Substitutions in a minibinder against YiaC

The target is the peptidyl-lysine N-acetyltransferase YiaC.

Target sequence: MIRPFKVQDADLIMKLWLETNVSAHSFINADYWRNNYDSVKEMLPDATLYIYEENNVVQGFIGLMNAYIAGMFVSQQFQSKGIGKKLLDHAKAENSNLILHVYKKNEHAVHFYLREGFVINHEQTDEKTGEIELEMTWISRNRNRNEHE

Starting binder sequence: MTQKELRKKIREVIEEFQEVYRRIRDPGQSEEDRRRDKEEWRRLFRELFAYFSALQLKEADEGPDKDEEDREYVKRLIRELDAARREVMPWGQN

In silico complex, binder last:
């Protein structure tokens, strides 16, 4: 079930944030994520966060700044159960468009977002990591007055 | 708001954004002041992306307006913020 973030969740979601990023980004030194841990934790109050929780276990979360998806994270233990789609559908219900960045070599995430109707608008090298980062966007079909007529 | 008005708002926010980022990078700034400036940077980021989102939707509805030079200038300004975004908001995805 999806619920808003509570301050008491901070340490738990930061552990999830670190573990999932290290696992998803074998092409980036894990110290990149460890060195950024405190910075990300400090900004949690500035983001809109939704938690996927089931059986009193937090299994994923999504962080937004208006239409910008700062990040979406699903625990490895619970991947392939549609949790990412449920979190993203929640964001889509509240936004007419969405924008994010994702490393090109994070192929699982790129494929997920393409399947979910995002398109790649731009790519740029992240100088700190040397890796290509993609800008991806989604625009609501209802916004486009779709089609049936 | 028109596409021209939205681009004007984006440019105004980017000017303030760049000044705040310059202060964040100043090694002489106290840790408390740096924390406060990072909070301001994130507030400006939310504001920027509200206008950018609105602009994208208007362009989708109306098609891009005639001022190609200003449209490309604003796109370039937003992309120049990517390094700052990665430094201040290094969230990632899994």
């Amino acid at each position: 079930m999806i619920r808003p973030f509570k301050v008491q969740d901070a340490d738990l979601i930061m552990k999830l944030w670190l573990e999932t990023n290290v696992s998803a980004h074998s092409f980036i030194n894990a110290d990149y994520w460890r060195n950024n841990y405190d910075s990300v934790k400090e900004m949690l109050p500035d983001a809109t966060l939704y938690i996927y929780e089931e059986n009193n276990v937090v299994q994923g979360f999504i962080g937004l700044m208006n239409a910008y998806i700062a990040g979406m994270f699903v625990s490895q233990q619970f991947q392939s159960k549609g949790i990412g789609k449920k979190l993203l559908d929640h964001a889509k219900a509240e936004n007419s468009n969405l924008i994010l960045h994702v490393y090109k070599k994070n192929e699982h995430a790129v494929h997920f977002y393409l399947r979910e109707g995002f398109v790649i608008n731009h790519e740029q090298t992240d100088e700190k990591t040397g890796e290509i980062e993609l800008e991806m966007t989604w625009i609501s079909r209802n916004r486009n007055r779709n089609e049936h007529e | 708001m028109t596409q021209k008005e939205l681009r004007k708002k984006i440019r105004e926010v980017i000017e303030e954004f760049q000044e705040v980022y310059r202060r964040i990078r100043d090694p002489g700034q106290s840790e408390e002041d740096r924390r406060r400036d990072k909070e301001e940077w994130r507030r400006l980021f939310r504001e920027l992306f509200a206008y950018f989102s609105a602009l994208q939707l208007k362009e989708a509805d109306e098609g891009p307006d005639k001022d190609e030079e200003d449209r490309e200038y604003v796109k370039r300004l937003i992309r120049e913020l990517d390094a700052a975004r990665r430094e201040v908001m290094p969230w990632g995805q899994n």

All structures and binding effects described here come from computation rather than measurement.

The first design makes the substitution Q93E in the binder's tail loop. Gln93 lies against target Gly71, Val102 and Tyr113, and hydrogen-bonds to Met72, Tyr113 and, through its own backbone, Asn21, His25 and Asn106. Is Q93E expected to make a better binder?

Prediction: No, a worse one. Glu93 keeps these contacts except the bond to target Asn106, and its charge is probably costly in so enclosed a site. The starting binder remains the parent sequence, which changes only when a design improves on it.

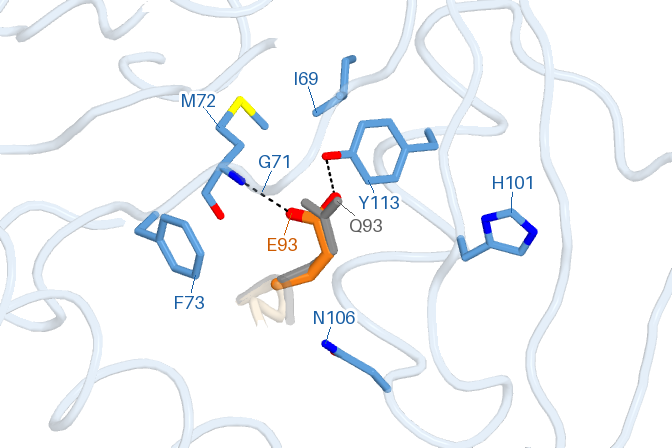
Q93E, with the old side chain in gray, the new one in orange, and target residues including Gly71, Met72, Asn106 and Tyr113 in blue. Throughout, dashed lines are the polar contacts of just the one model drawn; the description keeps to bonds found in a majority of the models.

Binder Arg42, in helix 2, rests on target Met43, Asp46 and Met65 and forms a salt bridge with Asp46. Does R42I show enhanced modelled affinity over the parent sequence?

Prediction: Yes, enhanced. Ile42 keeps those neighbours without the salt bridge, while binder Arg46 gains a hydrogen bond to target Asn66. A nonpolar side chain may suit the methionines well enough to outweigh the lost charge pair. R42I is carried forward.

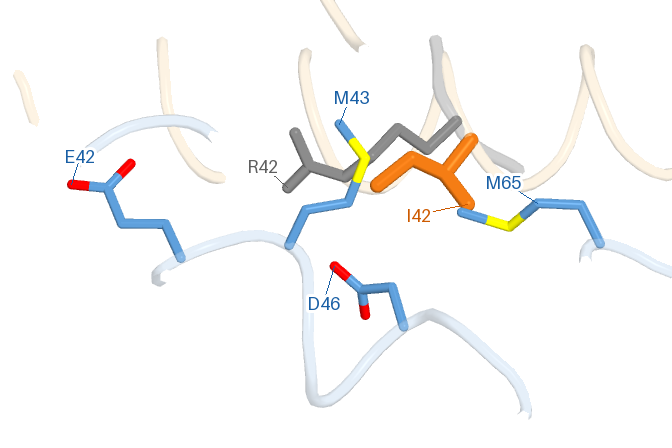
R42I beside target Glu42, Met43, Asp46 and Met65.

In the binder's tail, Trp91 nestles among target Val40, Met43, Leu44, Ala47, Leu49, Gly63, Ala70 and Phe73, with its backbone bonded to Trp17 and Asn21. What does W91V do to computed affinity?

Prediction: It lowers it. Val91 reaches only target Ala70, and the backbone hydrogen bonds disappear. Valine seems too small to fill this hydrophobic pocket.

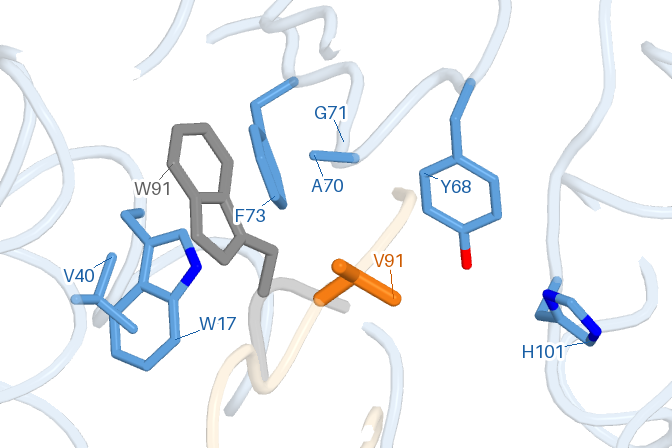
W91V with target residues including Trp17, Val40, Ala70 and Phe73.

Binder Ala50, in helix 2, only grazes target Asn66. Is A50T beneficial, detrimental or neutral?

Prediction: Neutral. Thr50 hydrogen-bonds to that asparagine, while binder Met89 loses contact with target Ala70. The new bond may do little more than replace one to water. Alanine stays.

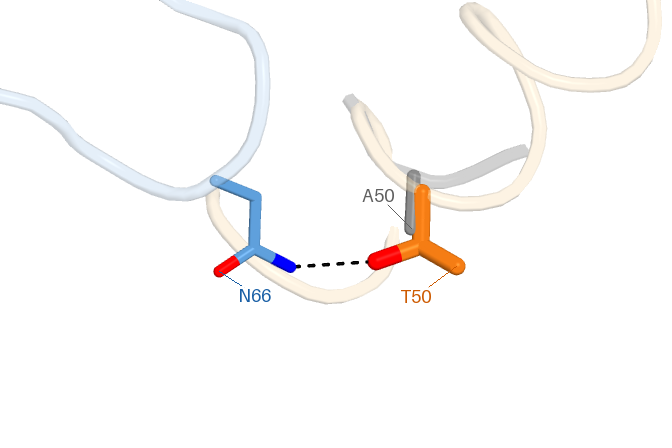
A50T next to target Asn66.

Arg85, in the binder's helix 3, leans on target Tyr68 and His101 and forms a salt bridge with Glu133. Is tighter or looser binding expected after R85E?

Prediction: Much looser. The binder can no longer be placed reliably on the target, so its new contacts are unknown. A likely cause is that attraction to target Glu133 turns into repulsion.

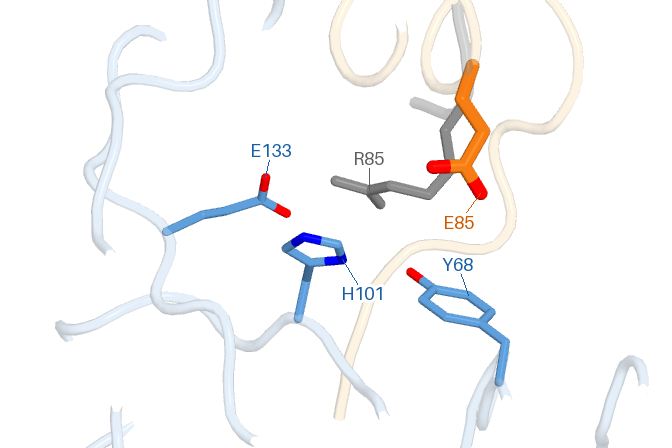
R85E with target Tyr68, His101 and Glu133.

Binder Arg35, in helix 2, makes a salt bridge with target Glu42. How does R35L compare with the parent sequence in predicted affinity?

Prediction: It matches the parent closely. Leu35 touches the same glutamate without pairing charges, which suggests that this salt bridge contributes little. The substitution is not kept.

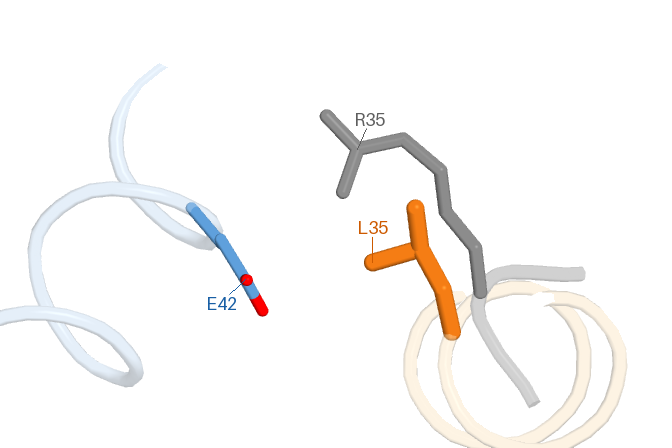
R35L beside target Glu42.

Ser53, in the binder's helix 2, hydrogen-bonds to target Asn97 through both side chain and backbone. Does S53P make a better binder in the model?

Prediction: No, a worse one. Pro53 meets target Ala67 and keeps the backbone bond, but the side-chain bond goes and contacts shift elsewhere. Both the missing hydroxyl and proline's tendency to distort helices could be responsible.

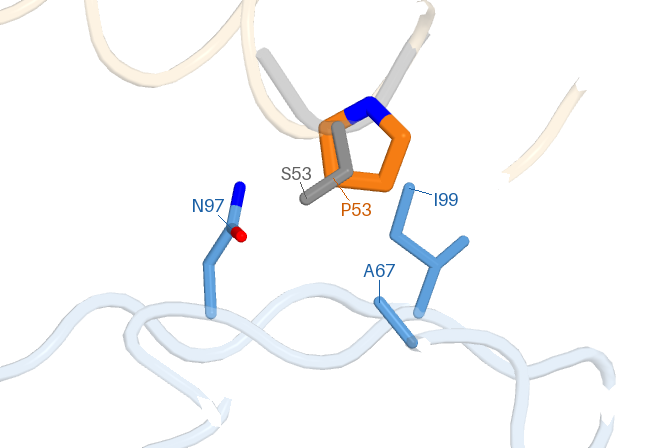
S53P near target Ala67, Asn97 and Ile99.

Binder Phe45, in helix 2, sits against target Met65 and Tyr68. Does F45W enhance computed affinity over the parent sequence?

Prediction: No, it diminishes it. Trp45 has the same partners, but binder Arg46 loses its side-chain bond to target Asn66, and binder Met89 leaves target Ala70. The larger ring may nudge its neighbours out of place.

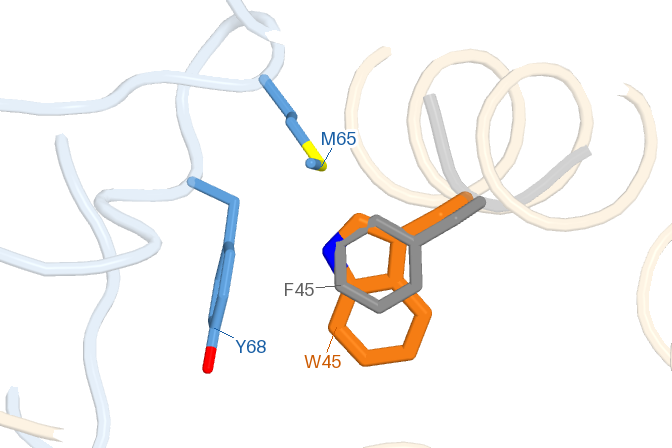
F45W against target Met65 and Tyr68.

Next along helix 2, binder Arg46 touches target Met65 and hydrogen-bonds to the backbone of target Asp46. Its side chain and backbone also bond to target Asn66. What does R46K do to modelled affinity?

Prediction: It raises it. Lys46 retains everything except the side-chain bond to target Asn66, so the contacts do not explain the gain. R46K joins R42I in the parent sequence.

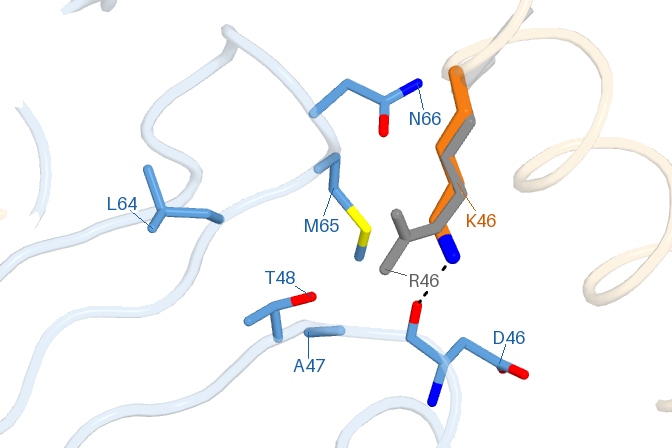
R46K with target residues including Asp46, Met65 and Asn66.

Binder Ile42 lies against target Met43, Asp46 and Met65. Which label fits I42Q: beneficial, detrimental or neutral?

Prediction: Detrimental, and strongly so. Gln42 touches the same residues, while binder Arg86 loses a hydrogen bond to target Gln124. With both glutamine and arginine trailing isoleucine, the methionine patch appears to prefer a nonpolar partner.

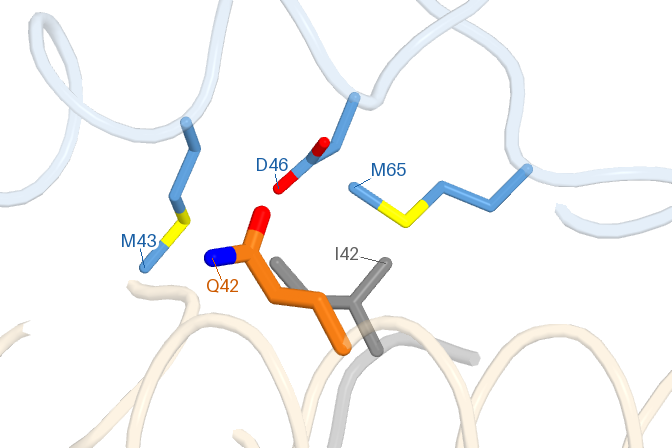
I42Q beside target Met43, Asp46 and Met65.

Val88, in the binder's helix 3, makes only glancing contact with target Ser39 and Met43. Is modelled binding tighter or looser after V88A?

Prediction: Looser. Ala88 just brushes target Met43, and binder Arg85 and Arg86 lose their respective contact with target Tyr68 and bond to Gln124. Valine may help indirectly, by holding nearby side chains in position.

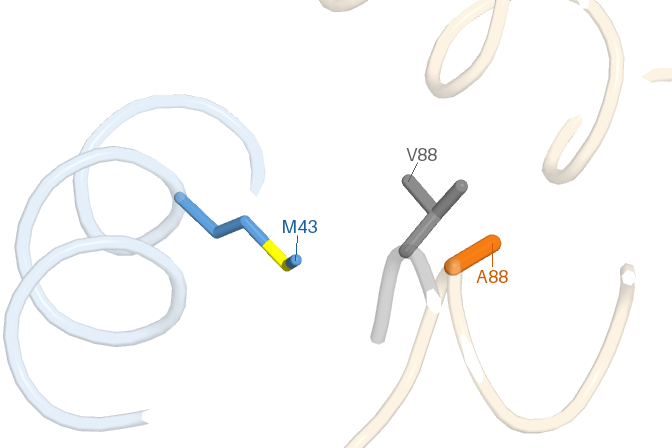
V88A near target Met43.

Pro90, in the binder's tail, rests on target Asn36 and Val40. How does the expected affinity of P90G compare with that of the parent sequence?

Prediction: It falls short. Gly90 only skims target Trp17, Trp33, Asn36 and Val40. Removing the ring takes away packing surface and probably makes the tail more flexible.

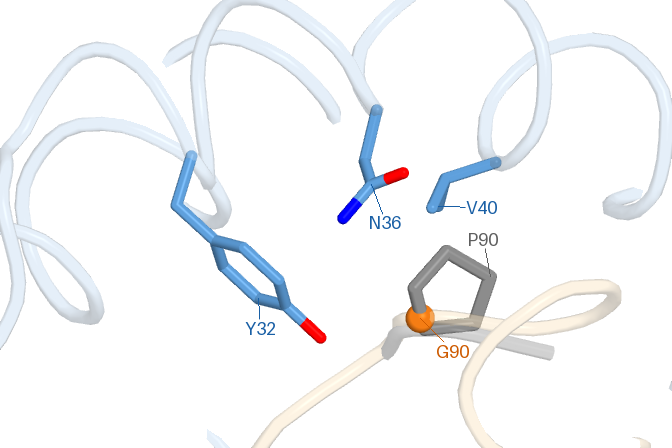
P90G with target Tyr32, Asn36 and Val40.

Another design returns to binder Phe45 and its contact with target Met65 and Tyr68. Is F45L expected to make a better binder?

Prediction: No, a worse one. Leu45 makes no lasting contact with the target. Binder Ile42 also parts from target Met65, and binder Phe49 from target Ile99. Leucine, although hydrophobic, apparently lacks the reach of the phenyl ring.

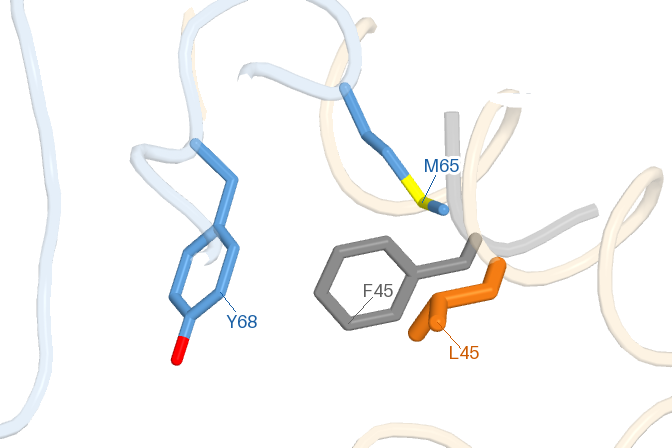
F45L beside target Met65 and Tyr68.

F45I replaces the same binder ring, next to target Met65 and Tyr68, with isoleucine. Does this design show enhanced predicted affinity over the parent sequence?

Prediction: No, greatly diminished. Ile45 also fails to stay in touch with the target, and binder Phe49 again loses target Ile99. Branching near the helix backbone may add a penalty, though the contacts do not explain why it fares worse than leucine.

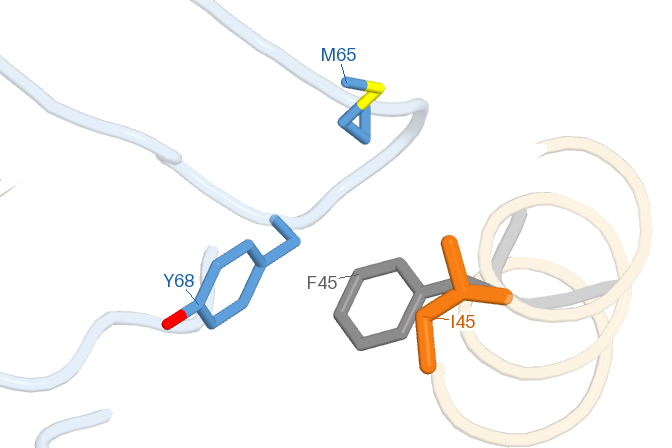
F45I beside target Met65 and Tyr68.

One helical turn away, binder Phe49 lies on target Tyr68 and Ile99. What does F49I do to computed affinity?

Prediction: It raises it. Ile49 keeps both partners and adds target Ala67, so a compact, branched side chain probably fits this surface better. F49I is carried forward.

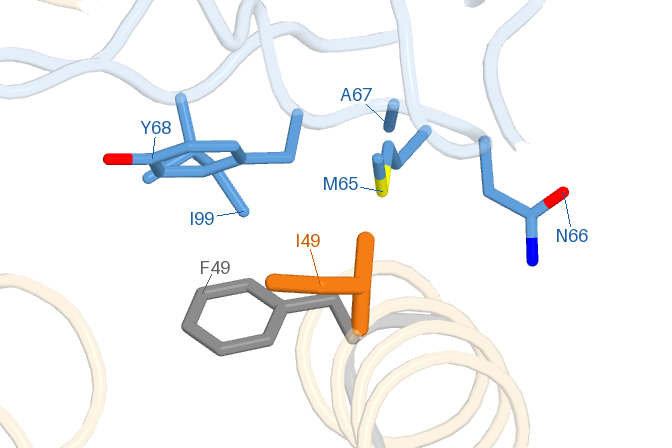
F49I with target residues including Ala67, Tyr68 and Ile99.

Glu39, in the binder's helix 2, scarcely reaches target Asp46. Is E39K best labelled beneficial, detrimental or neutral?

Prediction: Neutral. Lys39 forms a salt bridge with that aspartate, but water may screen such a pair at the edge of the interface. The parent sequence keeps glutamate.

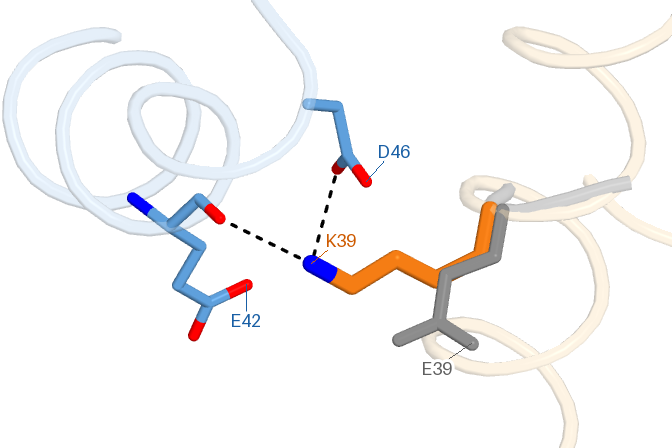
E39K near target Glu42 and Asp46.

Binder Asp82, in helix 3, touches and hydrogen-bonds to target Gln124, close to the like charge of target Glu135. Is tighter or looser binding expected after D82Y?

Prediction: Neither, really. Tyr82 settles against target Tyr68, His101 and Glu135, but binder Arg79 loses its hydrogen bond to target His122, and binder Arg86 its salt bridge with target Asp126. Gains and losses plausibly cancel, and aspartate stays.

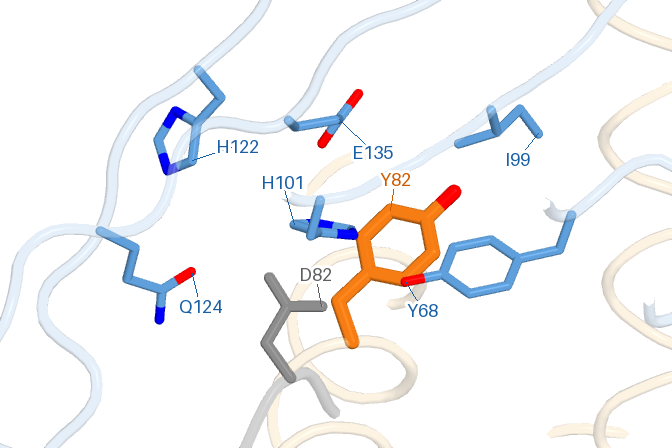
D82Y with target residues including Tyr68, His101, Gln124 and Glu135.

The best design overall combines R42I, R46K and F49I. It is predicted to bind far better than the starting sequence, and its interface is modelled with confidence.

Final binder sequence: MTQKELRKKIREVIEEFQEVYRRIRDPGQSEEDRRRDKEEWIRLFKELIAYFSALQLKEADEGPDKDEEDREYVKRLIRELDAARREVMPWGQN

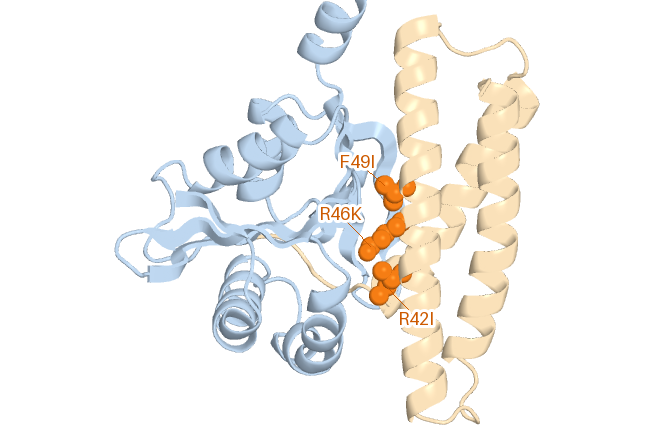
The final complex, with the target in pale blue, the binder in pale orange, and the side chains changed by R42I, R46K and F49I as orange spheres.

The predictions favor a binder whose helix 2 presents a well-fitted nonpolar face to target Met43, Met65, Ala67, Tyr68 and Ile99. Among the residues tried, that means isoleucine at binder positions 42 and 49 and phenylalanine at 45, with Lys46 and Ser53 supplying hydrogen bonds. On the binder's helix 3 they favor Val88 and a positive Arg85 opposite target Glu133. In the tail they favor a rigid Pro90, a large aromatic Trp91 for the hydrophobic pocket, and an uncharged, hydrogen-bonding Gln93.

Changes at binder positions 35, 39, 50 and 82 make little predicted difference, even when they add a hydrogen bond or salt bridge. The predictions argue against a polar side chain at binder position 42, a larger or nonaromatic one at 45, proline at 53, negative charge at 85 or 93, and smaller residues at 88, 90 or 91.